Mutating a minibinder against a YbaB/EbfC family protein

The target was a YbaB/EbfC family DNA-binding protein from Streptomyces.

Target sequence: MEDSVEQELQEALSEFARHRDALMRAQQDVAALSVTVRSKDRAVEVTVGAGGELNALRFLNDKHKEMSGQKLAAAVMETITAARTEVVARATEHLDSVAGIGSGLAMSGLEDLDLDAMLKSLGVEMPTDGANRGGGSRG

Starting minibinder: QNSSSELEFVKELMKKIQIRIIKKYMKIAKRLLDSVGGGDEELRKKIKEFMKFLMENLKEVLQ

Here is the predicted structure of the unmutated complex.
Amino acid sequence: MEDSVEQELQEALSEFARHRDALMRAQQDVAALSVTVRSKDRAVEVTVGAGGELNALRFLNDKHKEMSGQKLAAAVMETITAARTEVVARATEHLDSVAGIGSGLAMSGLEDLDLDAMLKSLGVEMPTDGANRGGGSRG
Amino acid sequence: QNSSSELEFVKELMKKIQIRIIKKYMKIAKRLLDSVGGGDEELRKKIKEFMKFLMENLKEVLQ
């Protein structure tokens, strides 16, 4: 009977390791994202990295020279916004590969998992319940 | 600061997924510990070591 509990423990260890590795890989894939988007009229091209940073801005042909400054600025901002939206979409796709593990964001998931209370209830605090001196626990 | 960056949303989502994974396996470990009771001290120790490992991972996430 204890071997079925030990088997479940080994399975849980193995599953946790697989799930953590999958999430770590998704994080690496997200960190490597680089997205290039062109404006609708192909006048502007931008490249955005994983942090939303603008890494490149190019004018693909001379159409920008025929645009007012106001229209050109709007085209640039629109293209940057589109690129950042695409980065989030691609990042989310990577996380979906792990989401079967962690679906259901409990409204108080962080609140339900009180780290200090769990450590105390499991007895994983340093075994200084005698407080180095033991005397503290005698009462 | 408000979460104005769309990539802050992705970072928060990653953190929530990590916490849920840890919570799932902590719950499993607690159930296993309860089903052993006081009978098998070596198995209880192994389960507690897993729980400690999970809590260490949680501390890293919350940093």
């Amino acid at each position: 009977m204890e071997d079925s509990v030990e088997q479940e423990l080994q399975e849980a260890l193995s599953e946790f390791a697989r799930h953590r590795d999958a999430l770590m890989r998704a994080q690496q894939d997200v960190a490597a994202l680089s997205v290039t988007v062109r404006s609708k009229d192909r006048a502007v091209e931008v490249t955005v990295g994983a942090g939303g940073e603008l890494n490149a801005l190019r004018f693909l042909n001379d159409k920008h020279k025929e645009m007012s400054g106001q229209k050109l600025a709007a085209a640039v901002m629109e293209t940057i916004t589109a690129a950042r939206t695409e980065v989030v979409a691609r990042a989310t796709e990577h996380l979906d590969s792990v989401a079967g593990i962690g679906s259901g964001l409990a409204m108080s998931g962080l609140e339900d998992l009180d780290l200090d209370a769990m450590l105390k209830s499991l007895g994983v605090e340093m075994p200084t319940d005698g407080a180095n001196r033991g005397g503290g626990s005698r009462g | 600061q408000n979460s104005s960056s769309e990539l802050e949303f992705v970072k928060e989502l990653m953190k929530k997924i990590q916490i849920r994974i840890i919570k799932k396996y902590m719950k499993i470990a607690k159930r296993l510990l309860d089903s052993v009771g006081g009978g098998d001290e070596e198995l209880r120790k192994k389960i507690k070591e897993f729980m400690k490992f999970l809590m260490e991972n949680l501390k890293e996430v919350l940093q």

Nothing was measured in a laboratory: all structures and effects on binding are computed predictions.

Round 1 made the mutation R20Q in the starting design, the first incumbent. Binder Arg20 had hydrogen-bonded to the backbone of target Gly102 and Ser103 and rested against Gly104. The change was expected to make little difference, and the incumbent stayed. The glutamine only grazed target Gly109 and Leu110, while binder Lys30 and Met55 found new contacts. Either those compensated, or the arginine's hydrogen bonds had been worth little.

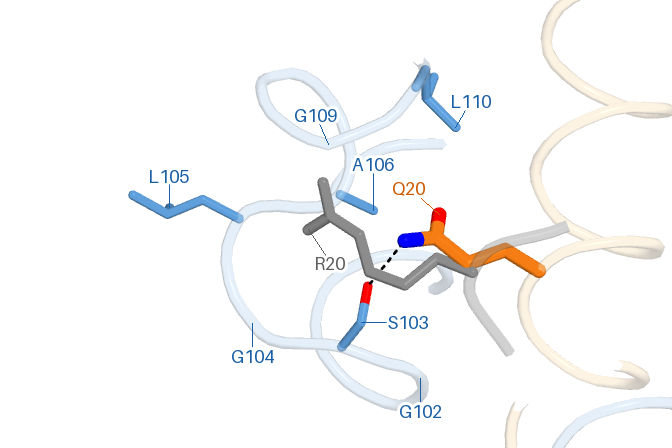
R20Q near target Gly102, Ser103, Gly109 and Leu110, with the old side chain gray, the new one orange and target residues blue. Each close-up shows one of several predicted models, with close polar atoms joined by dashes; the discussion ignores those that don't recur across predictions.

Round 2 tried L32G. On the binder's first helix, Leu32 had packed against target Val5, Glu8 and Leu9. This mutation was expected to hurt badly and was dropped. Glycine kept only a faint contact with Val5. Removing the side chain probably uncovered a hydrophobic patch, and glycine's flexibility may also have weakened the helix.

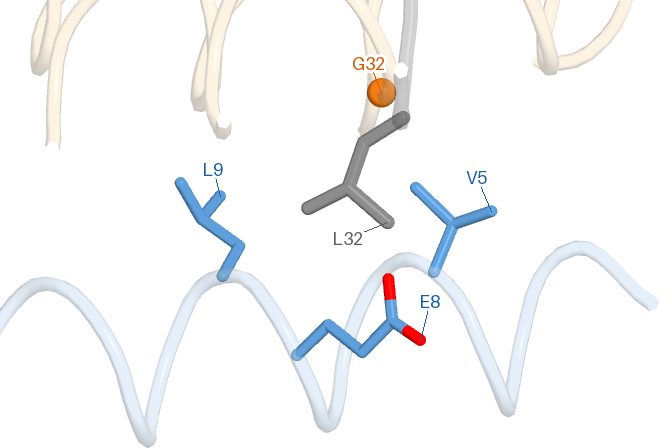
L32G beside target Val5, Glu8 and Leu9.

In round 3 the mutation was Y25D. Binder Tyr25 had lain against target Ala12, Glu15, Phe16 and His19, hydrogen-bonding to Glu15 and His19. Aspartate was expected to hurt severely, so the tyrosine stayed. Of those partners only Phe16 remained, and the binder shifted on the target. A short carboxylate probably could not cover the surface as a ring did, and it brought negative charge toward Glu15.

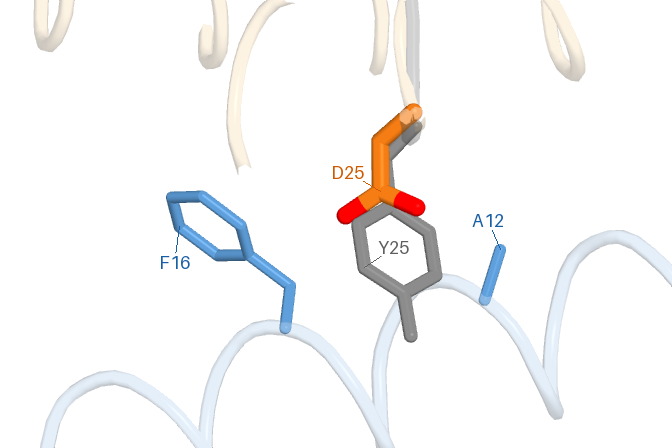
Y25D with target Ala12 and Phe16, the old binder overlaid on the new pose.

Round 4 tested K48R on the second helix, where binder Lys48 had just brushed target Leu122. It was expected neither to help nor to hurt, and was not kept. The arginine made no lasting contact with the target, so exchanging positive residues at this edge apparently mattered little.

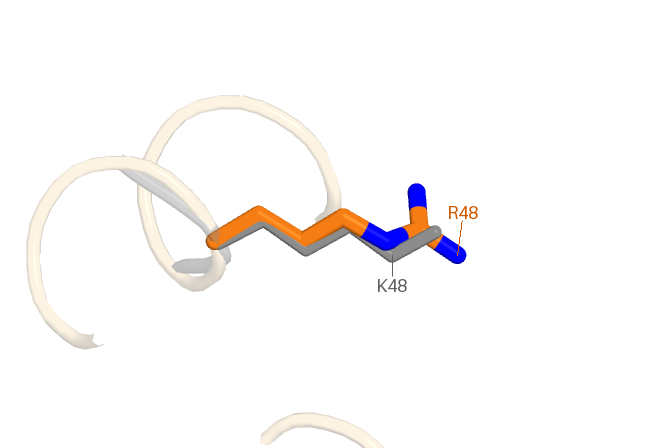
K48R, with the old binder overlaid on the new pose and no target residue near enough to be drawn.

Round 5 introduced M14F. Binder Met14, in the first helix, had touched target Gln27, Val30 and Leu95. The mutation was expected to help, and this design became the incumbent. Phenylalanine kept those partners and added target Leu23, Ala26 and Val98. The pose shifted, with binder Gln18 gaining a hydrogen bond to target Gln27 and binder Val10 trading target Val88 for Leu95. The broad, rigid ring likely filled the largely nonpolar groove between the target's helices better than a slender methionine.

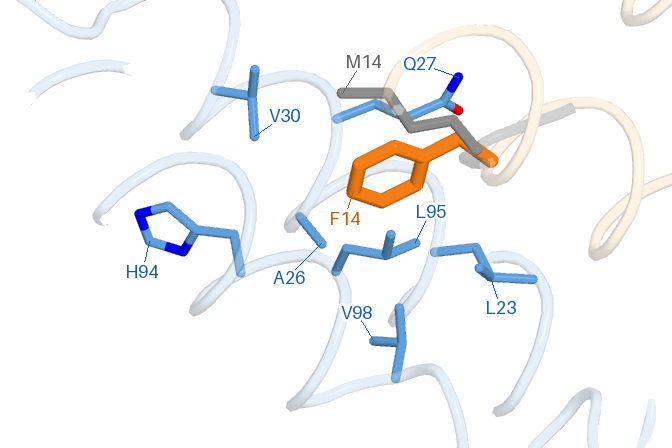
M14F among target Leu23, Ala26, Gln27, Val30, Leu95 and Val98.

Round 6 applied I21S to the design carrying Phe14. Binder Ile21 had been in contact with target Phe16, His19, Leu23 and Ile101. Serine was expected to help, and the double mutant took over as incumbent. The small side chain itself made only light contacts, but binder Ile17 now packed against target Ile101, and binder Arg20 hydrogen-bonded to the backbone of target Ala99 and Ile101. Removing bulk may have let the target's loop settle against these neighbors. A residue with many contacts is not necessarily the best fit.

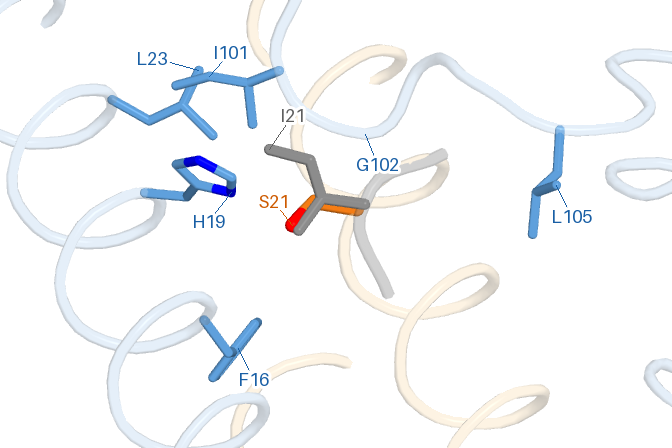
I21S near target Phe16, His19, Leu23, Ile101 and Gly102.

Round 7 turned to K27G, at a binder lysine with no consistent target contact. No real change in binding was expected, and the incumbent stood. Glycine lay loosely against target Leu110 and Leu113. Unlike at position 32, there had been no packing to lose, which probably explains the tolerance.

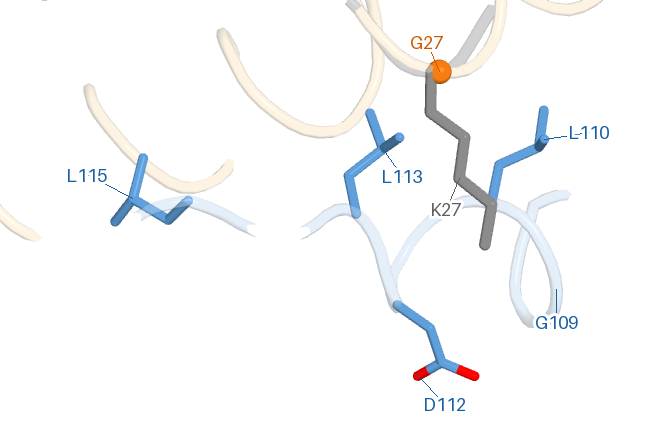
K27G near target Leu110 and Leu113.

The mutation in round 8 was I17K. Binder Ile17 had packed against target Leu23 and Ile101. Lysine was expected to hurt and was rejected. It touched target Leu23 and Leu95 and hydrogen-bonded to the Leu95 backbone, but no longer packed on Ile101. Binder Phe14 also lost target Val98, and binder Arg20 lost its bond to target Ala99. The new hydrogen bond probably could not repay the cost of placing a charge among nonpolar side chains.

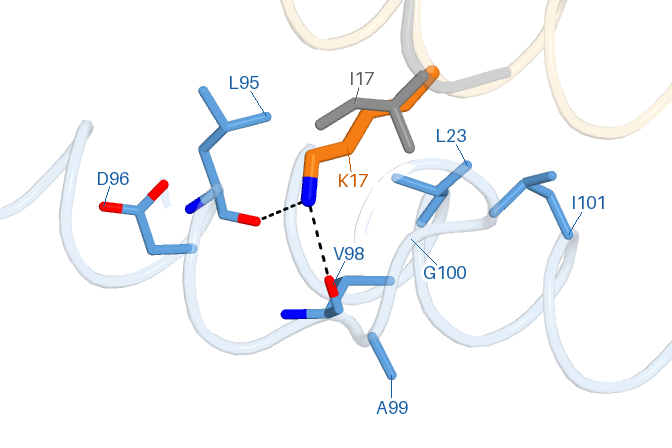
I17K among target Leu23, Leu95, Val98, Ala99 and Ile101.

Round 9 made K30R, where binder Lys30 had no stable partner on the target. The expected effect was negligible, so the lysine remained. Arginine reached target Met118, and binder Lys24 picked up target Met107, but these seemingly peripheral contacts added little.

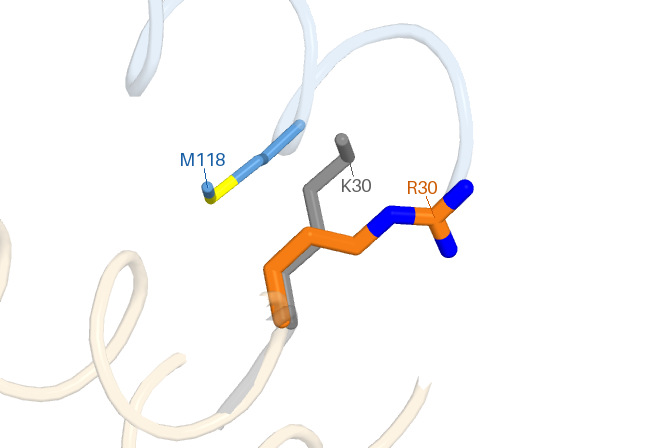
K30R beside target Met118.

Round 10 examined K23R. In the incumbent, binder Lys23 made no persistent contact with the target. Binding was expected to stay much the same, and the mutation was set aside. The arginine only skimmed target Glu111, probably too loosely for the opposite charges to matter.

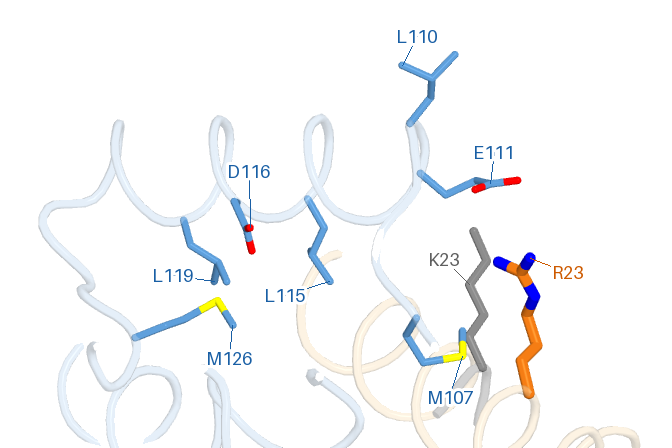
K23R with target Glu111 and nearby Leu110, Leu115 and Asp116.

Round 11 returned to the unengaged binder Lys30 with K30V. This was expected to be neutral, leaving the incumbent in place. Valine found no steady partner either. Since lysine, arginine and valine fared alike, neither charge nor length seemed important here.

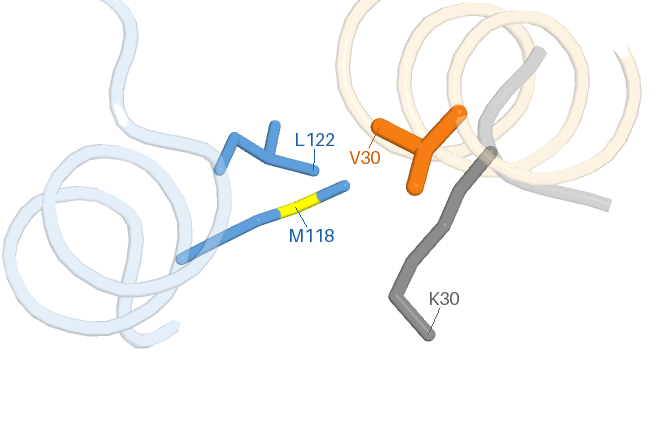
K30V near target Met118 and Leu122.

Round 12 tried F14Y. In the incumbent, binder Phe14 sat among target Ala26, Gln27, Val30, His94, Leu95 and Val98. The added hydroxyl was expected to hurt greatly, and phenylalanine was retained. The pose moved, leaving tyrosine against target Leu23, Gln27 and Leu95 but without Ala26, Val30, His94 or Val98. The groove that accepted methionine and preferred phenylalanine probably had neither room nor a hydrogen-bonding partner for a polar tip.

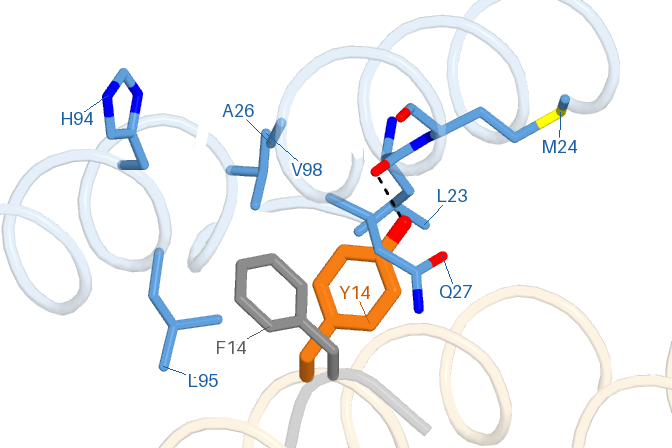
F14Y among target Leu23, Ala26, Gln27, His94, Leu95 and Val98.

Round 13 made Q1N at the binder's N-terminus, where Gln1 had no regular target contact. Neither benefit nor harm was expected, and it was not adopted. Asparagine merely brushed target Arg84, consistent with a loose chain end that contributed little.

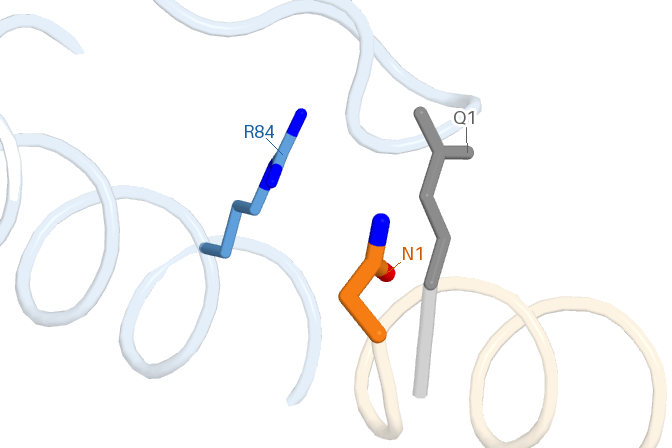
Q1N near target Arg84.

Round 14 tested Y25H. Binder Tyr25 still packed against target Ala12, Glu15 and Phe16 and hydrogen-bonded to Glu15 and His19. Histidine was expected to do about as well, so the incumbent held. It preserved the packing and the bond to Glu15, though not the one to His19, while binder Lys24 gained a salt bridge to target Glu15. Taken with the aspartate result, this suggested that the site needed a ring able to donate a hydrogen bond, and not tyrosine specifically.

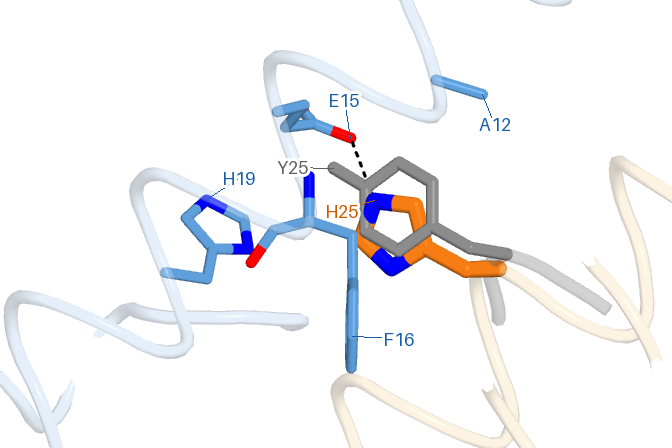
Y25H against target Ala12, Glu15, Phe16 and His19.

In round 15 the mutation was L54F. On the second helix, binder Leu54 had rested against target Phe16. The substitution was expected to hurt and was discarded. The new ring touched target Leu13 as well as Phe16, but binder Phe50, a turn away, lost target Ala12 and Phe16. The extra bulk probably crowded a neighbor that was already well placed.

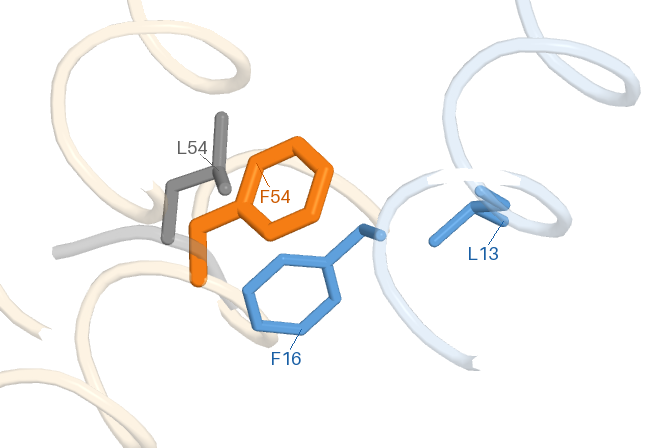
L54F against target Leu13 and Phe16.

Round 16 introduced S3T near the start of the first helix, where binder Ser3 lay against target Arg84. The expected binding was essentially unchanged, and serine stayed. Threonine made the same contact, its extra methyl group apparently finding nothing useful to fill.

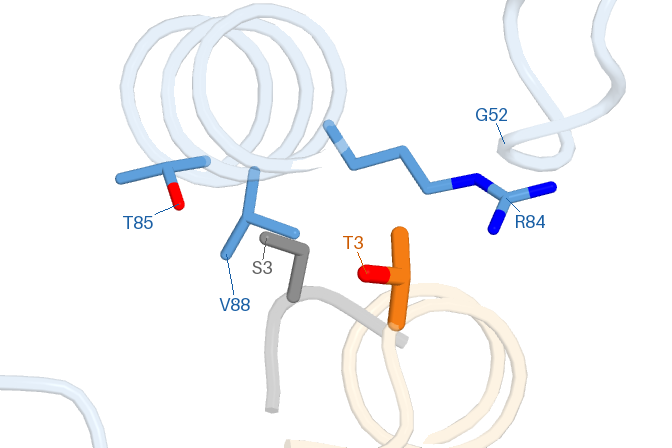
S3T near target Arg84, Thr85 and Val88.

The best design overall was the incumbent from round 6, carrying M14F and I21S. It was predicted to bind far better than the starting design, with a confidently modelled interface.

Final sequence: QNSSSELEFVKELFKKIQIRSIKKYMKIAKRLLDSVGGGDEELRKKIKEFMKFLMENLKEVLQ

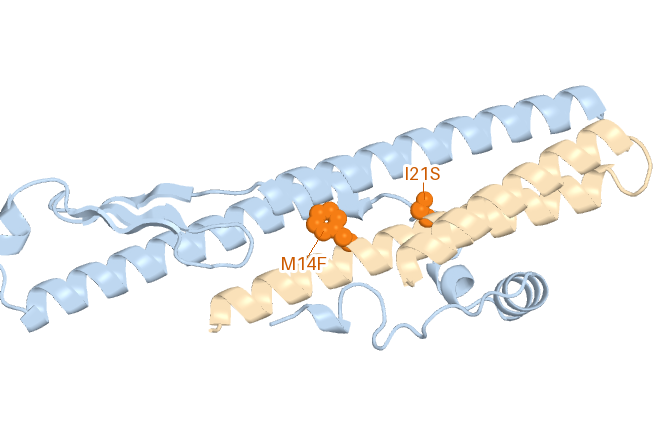
The final complex, with the target pale blue, the binder pale orange and the side chains changed from the start shown as orange spheres.

The predictions favored a binder that covered two largely hydrophobic regions of this target. At the groove lined by target Ala26, Val30, Leu95 and Val98, phenylalanine was the best residue tried at binder position 14. Next to it, position 17 favored nonpolar isoleucine against target Leu23 and Ile101, while position 21 did better with a small serine beside the target's loop.

Along the target's first helix, the predictions favored leucine at binder position 32 against target Val5 and Leu9, tyrosine or histidine at 25 beside target Glu15 and Phe16, and leucine at 54, leaving room for binder Phe50. The modelled interface also included binder Leu7, Val10, Leu43 and Ile47 and a salt bridge from binder Lys46 to target Glu6, but these were never varied. Binder positions 1, 3, 23, 27, 30 and 48 tolerated the changes tried, as did 20 in the starting design.

The changes to avoid, by these predictions, were a hydroxyl on the ring at 14, a positive charge at 17, a short acidic residue at 25, loss of the side chain at 32, and a bulky ring at 54.